The target was a DUF1398 domain-containing protein from Pseudomonadota: MNDKQKATARSCLEGAEGEAMTFPQIIGTLMEAGFESYAIDFRRATAVYYLADGESIELPTHRVHAAVAPIFDVALMQAAIREAQQLASGYSYKAFCEKAVSAGCAGYIVSFSGRRALYIGRTAETHVERFPNQ

The starting design was a 66-residue minibinder: NNINAEGLTEKEKREARRFFQKNLRDAQEHLEKVKRKGKDDKRSRMTKEILSWLAKFYEEELKALD

Predicted complex (target, then binder):
């Protein structure tokens, strides 16, 4: 992984957490740099960005200070996702993370090649959000 | 995933419109950038597909507000 790719991952994480980049900007920038997927771990407070060959960079995220709820509540997870996708007023990435953690989400993966996001609870229960086809 | 404008205040509609307009513009600009490069490899095709989907999603959300 070259220094430009590392800088791109750092910039996109900062852009997401500081609300300086929109989701299309982040996704387009990551894909153009050659990233295939990224994973967020709320318990470790880390983000890992993966190239298609398996190389990766791990970066520290802001920490959600609430404990991940022990029960994975799919309805609450879906509500948090819909709010992030559909209603912007007063919404932030920090708020999304807090709601995801309250819903029992220990982390999630966004896979561009898989065209989906996978949300994972402490029980290994999961919720999959597929990118829609046209 | 289309937003239903039913139940939104006028302020909420204006804020949602600005959000979707910004996201639409950003998706379209990035899509144009990828198209101008002219690459036809797997990554470029995937990028165009995902950005096209995002642009369409925000277009639909804007239409639903009006």
């Amino acid at each position: 992984m070259n220094d430009k790719q590392k800088a791109t991952a750092r910039s996109c994480l900062e852009g997401a957490e500081g609300e300086a980049m929109t989701f299309p900007q982040i996704i387009g920038t990551l894909m153009e740099a050659g990233f295939e997927s990224y994973a967020i771990d709320f318990r470790r407070a880390t983000a890992v960005y993966y190239l298609a060959d398996g190389e990766s960079i791990e970066l520290p995220t802001h920490r959600v200070h609430a404990a991940v709820a022990p029960i994975f509540d799919v309805a609450l997870m879906q509500a948090a996702i819909r709010e992030a996708q559909q209603l912007a007023s007063g919404y932030s990435y920090k708020a999304f993370c807090e709601k995801a953690v309250s819903a029992g989400c220990a982390g999630y993966i966004v896979s561009f090649s898989g065209r989906r996001a996978l949300y994972i609870g402490r029980t290994a229960e999961t919720h999959v959000e597929r990118f829609p086809n046209q | 995933n289309n937003i239903n404008a039913e139940g939104l205040t006028e302020k909420e509609k204006r804020e949602a419109r600005r959000f979707f307009q910004k996201n639409l513009r950003d998706a379209q600009e990035h899509l144009e950038k990828v198209k101008r490069k002219g690459k036809d490899d797997k990554r470029s095709r995937m990028t165009k597909e995902i950005l096209s989907w995002l642009a369409k999603f925000y277009e639909e959300e804007l239409k639903a507000l009006d």

The binder laid two helices across a site with a hydrophobic middle, including target F23, P24, M31, F112 and F131. Polar target residues supplied hydrogen bonds at T22 and S89 and salt bridges at E32 and R115.

All structures and outcomes here were computed rather than measured, with designs ranked by a model's assessment of the interface. Each round made substitutions in the best binder so far, called the reference, and they were kept only if the variant ranked better.

Round 1 combined E15->H with A27->V and ranked far worse. In the reference, binder E15 hydrogen-bonded to target S89, and A27 sat against target P24. The variant could not be placed reliably on the target, so neither a lost hydrogen bond nor crowding by valine could be established.

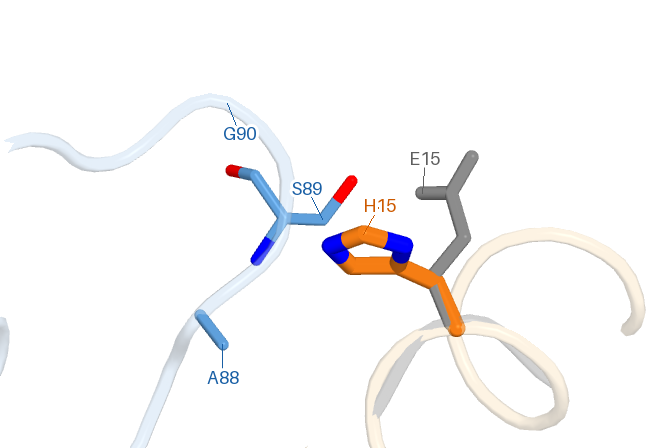
E15->H near target A88, S89 and G90, with the variant laid onto the earlier pose (old side chain gray, new one orange, target residues blue). These views use one predicted model apiece and draw its polar contacts as dashes; the text counts only contacts that most of the models share.

With N1->D and T47->I, round 2 ranked far better and became the reference. Binder position 1, in a loop, had no steady contact before or after. On the second helix, T47 had touched target M31, and isoleucine reached both M31 and E32. Replacing a hydroxyl with more hydrocarbon beside a methionine probably helped, although the substitutions were not tested separately.

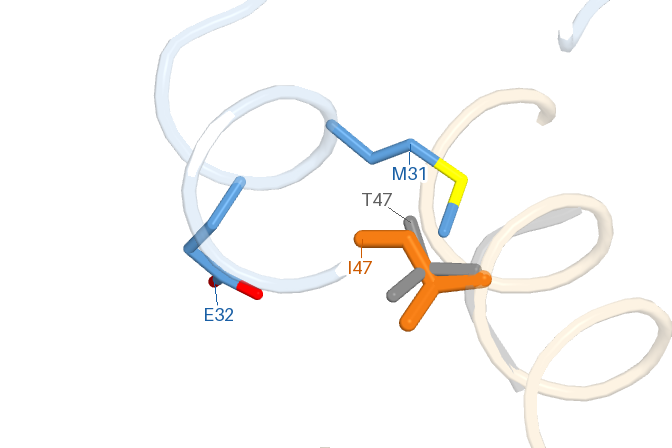
T47->I beside target M31 and E32.

Round 3 put D26->L and H30->Y into the first helix, and the result ranked far worse. Binder D26 had hydrogen-bonded to target T22, while H30 lay against target G28 and bonded to E32. Leucine cannot replace aspartate's hydrogen bond, and tyrosine may have been too bulky, but no dependable pose emerged to check either idea.

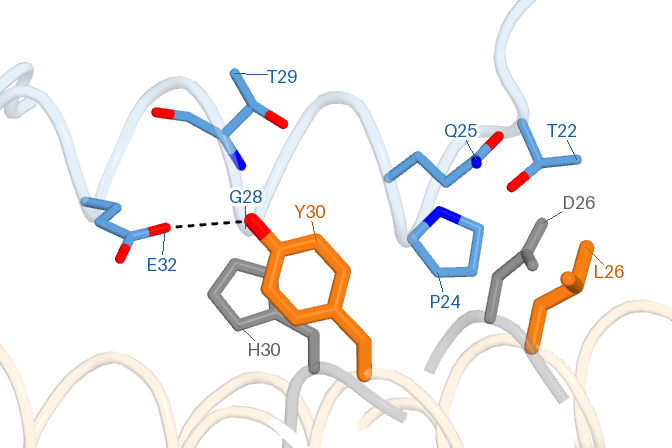
D26->L and H30->Y near target T22, Q25, G28 and E32.

M46->V and L54->V ranked worse in round 4. Binder V46 kept target F112 and R115 but lost M31. Binder L54 had reached target F23, P24 and I27, whereas valine reached only P24. Both side chains had become shorter, which suggests that the second helix filled the hydrophobic surface less completely.

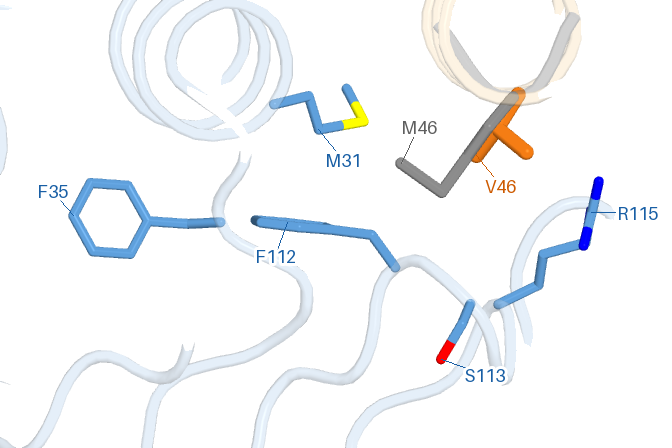
M46->V with target M31, F112 and R115.

Round 5 tried F20->P with E61->F, a pair that ranked far worse. Binder F20 had rested on target Q86, while proline only grazed L87. The new F61 made fuller contact with target Q86 than glutamate had. Proline lacks the backbone hydrogen that a helix uses for bonding, so a disturbed first helix is a plausible cause.

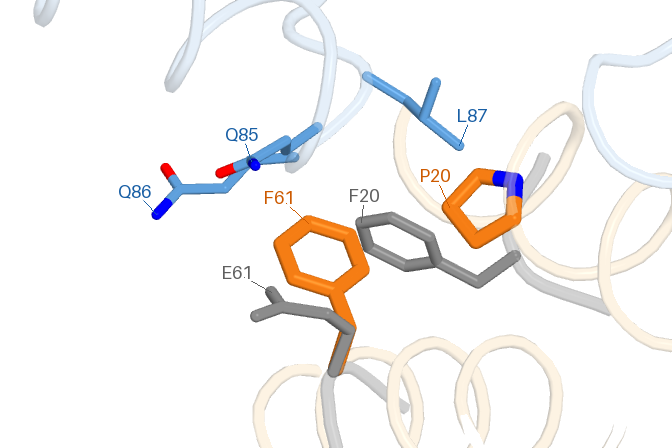
F20->P and E61->F near target Q85, Q86 and L87.

In round 6, R43->K and L54->F ranked better, and both were carried forward. Binder R43 had only brushed the target, whereas lysine lay against target E32 and hydrogen-bonded to its backbone. Binder F54 gave up target P24, kept F23 and I27, and added F131 and P132. Together with the earlier valine, this suggests that position 54 suited a large side chain able to span the target's aromatic residues, though lysine may share the credit.

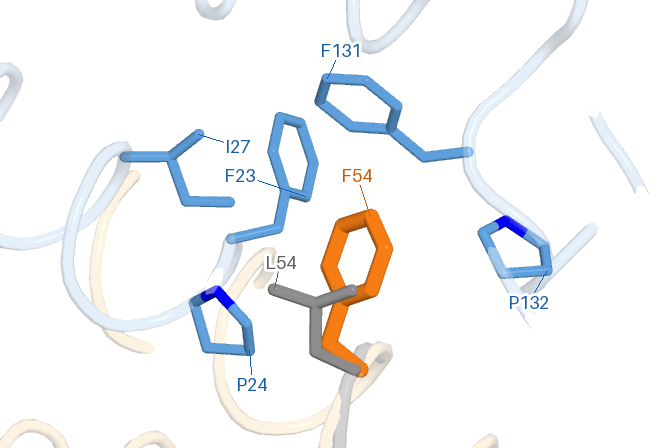
L54->F among target F23, P24, I27, F131 and P132.

K33->R and F57->H left the ranking about the same in round 7, so the reference stood. Binder position 33 had no lasting contact in either form. Histidine at 57 kept target P132 but lost Q85, which binder F19 picked up. A flat, more polar ring seemed an adequate stand-in for phenylalanine against the proline.

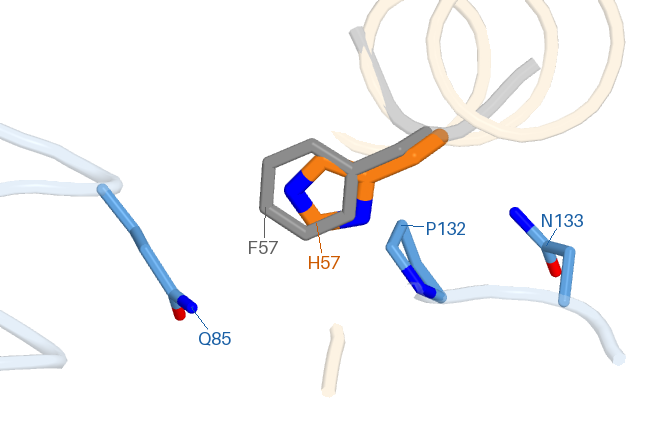
F57->H near target Q85, P132 and N133.

Round 8 paired A27->G with F57->R and ranked far worse. Binder A27 had contacted target P24, and F57 target Q85 and P132, but the variant's placement was too uncertain to read new contacts. Glycine tends to loosen helices, and arginine swaps a ring for a flexible, charged chain, so either could have contributed.

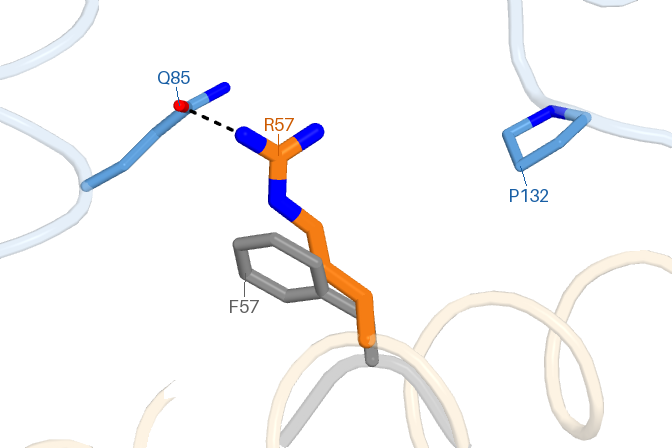
F57->R beside target Q85 and P132.

Round 9 brought H30->V and E61->Q, which ranked better and gave a new reference. Binder V30 stayed against target G28 without histidine's hydrogen bond to E32. Binder Q61 only skimmed target Q86, to which glutamate had hydrogen-bonded. A compact nonpolar side chain may suit the surface over a glycine, and binder K43 gained contact with target M31, but the contacts do not fully explain the improvement.

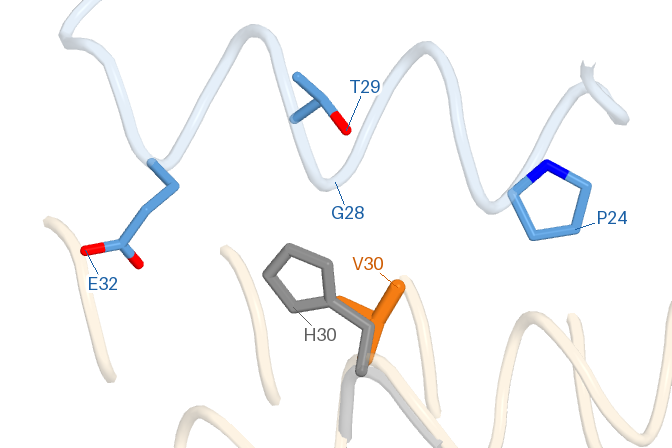
H30->V near target P24, G28, T29 and E32.

The reversal V30->H, together with M46->Q, ranked worse in round 10. Histidine still met target G28. Binder M46 had lain against target M31, F112 and R115, whereas glutamine made only faint contact with M31 and R115. A polar amide was probably a poor match for this largely hydrophobic patch, although losing V30 may also have mattered.

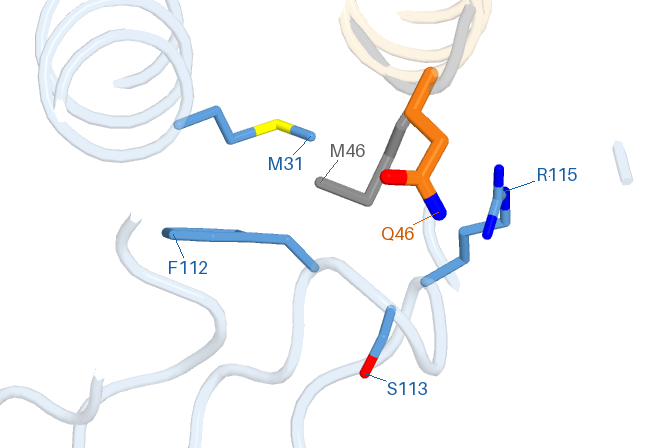
M46->Q with target M31, F112, S113 and R115.

Round 11, with K37->V and K56->T, ranked about level with the reference and was not kept. Binder position 37 lost its salt bridge to target E32, and position 56 lost contact with target N133. Both interactions looked dispensable, perhaps because water competes well for exposed polar groups.

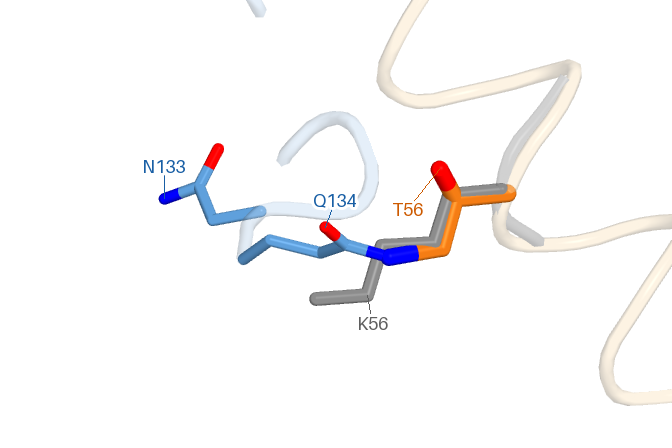
K56->T near target N133 and Q134.

N2->L and E60->K made little difference to the ranking in round 12, and the reference stayed. Binder position 2 grazed target Q86 with either side chain, while position 60 lost a marginal contact with target N133. Neither had been much involved, which fits their tolerance of a polarity change and a charge reversal.

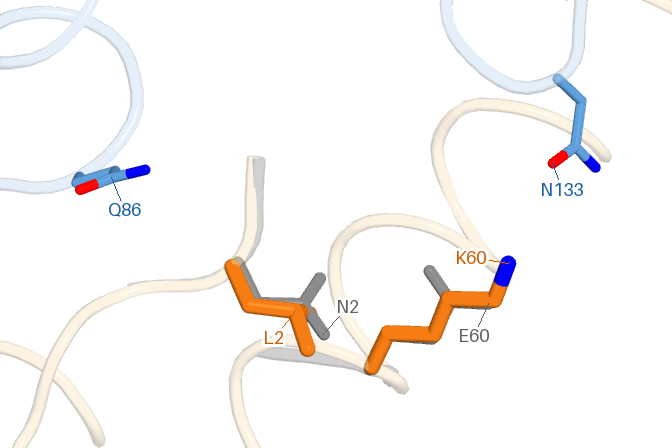
N2->L and E60->K near target Q86 and N133.

Round 13 introduced N2->D and F57->I, and the variant ranked worse. Binder position 2 lost its light touch on target Q86, and neighboring D1 lost a backbone hydrogen bond to that residue. Isoleucine at 57 still met target P132, but binder W53 lost its backbone hydrogen bond to target N133, and K56 its contact there. A branched side chain may have supported this region less well than a ring, though the loop change could also be responsible.

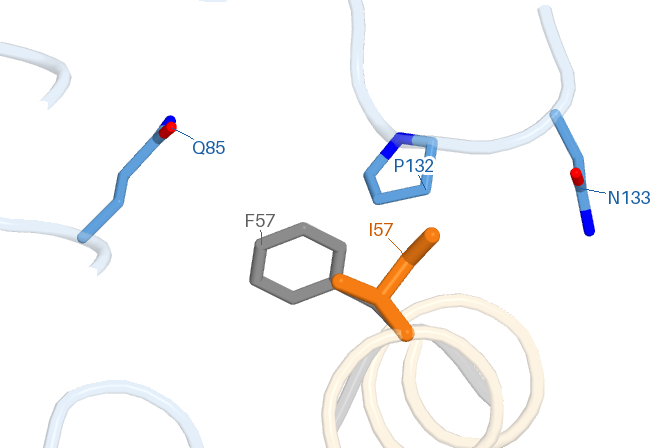
F57->I beside target Q85, P132 and N133.

With E12->M and L51->R, the design ranked far worse in round 14. Binder E12 had been at the fringe, near target S89, while L51 nestled against target P24 and I27. No trustworthy pose was found for the variant. Forcing a charge into that hydrophobic contact seems the likelier problem.

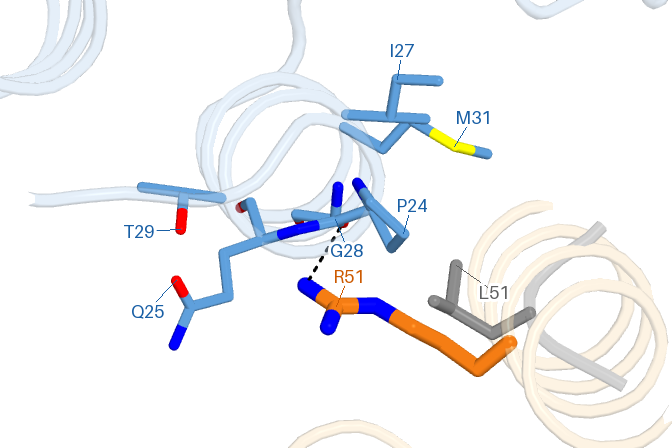
L51->R among target P24, I27, G28 and M31.

Round 15 made the substitutions D26->Q and I50->L and ranked far worse. Binder Q26 still touched target T22 and Q25, but its hydrogen bond moved from T22 to Q25. Leucine at 50 kept target M31, F112 and F131 while losing R115, and nearby binder M46 lost target F112 and R115. The exact hydrogen-bond partner, the branching of the side chain, or both may have mattered.

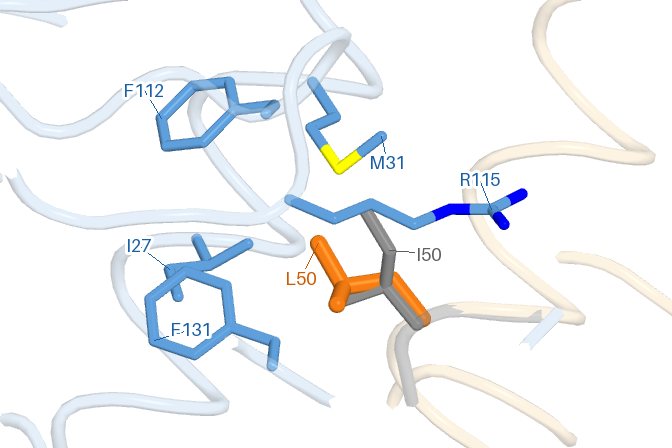
I50->L with target M31, F112, R115 and F131.

F20->L and A27->V ranked worse in round 16. Binder L20 still met target Q86, and V27 still met target P24, so valine at 27 did not by itself rule out a pose. Nearby, however, binder V30 lost target G28 and binder L51 lost target P24. Valine's extra bulk may have nudged these neighbors away, consistent with round 1, though it was never tested alone.

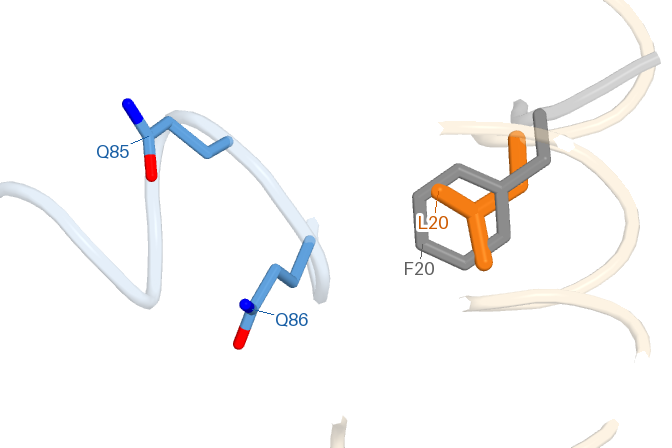
F20->L beside target Q85 and Q86.

The best design overall came from round 9 and carried N1->D, H30->V, R43->K, T47->I, L54->F and E61->Q. It ranked far better than the start and had a confidently predicted interface.

Its sequence was: DNINAEGLTEKEKREARRFFQKNLRDAQEVLEKVKRKGKDDKKSRMIKEILSWFAKFYEEQLKALD

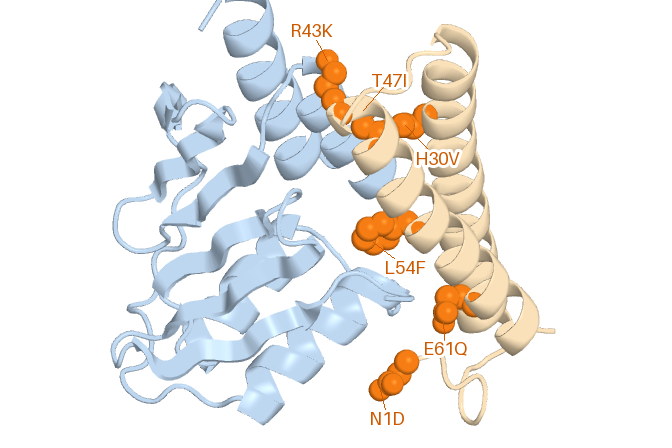
The whole final complex, with the target pale blue, the binder pale orange and side chains that differ from the start as orange spheres.

For this target, the predictions favored a well-filled hydrophobic face on the binder's second helix. That meant a long nonpolar side chain at 46 and isoleucines at 47 and 50 around target M31, leucine at 51 on target P24 and I27, and phenylalanine at 54 reaching target F23 and F131. A flat ring at binder 57 appeared to suit target P132, and lysine at 43 bonded to the backbone of target E32.

On the binder's first helix, they favored phenylalanine at 20 against target Q86, aspartate at 26 bonding to target T22, alanine at 27 on target P24, and compact valine at 30 over target G28. Binder positions 33, 37, 56 and 60 looked more forgiving.

Because substitutions came in pairs, these preferences remain inferences. The predictions argued against shortening the central hydrophobic side chains or making them polar or charged, changing the size of binder A27, and putting proline in the first helix. Even a swap as mild as I50->L could not be assumed safe.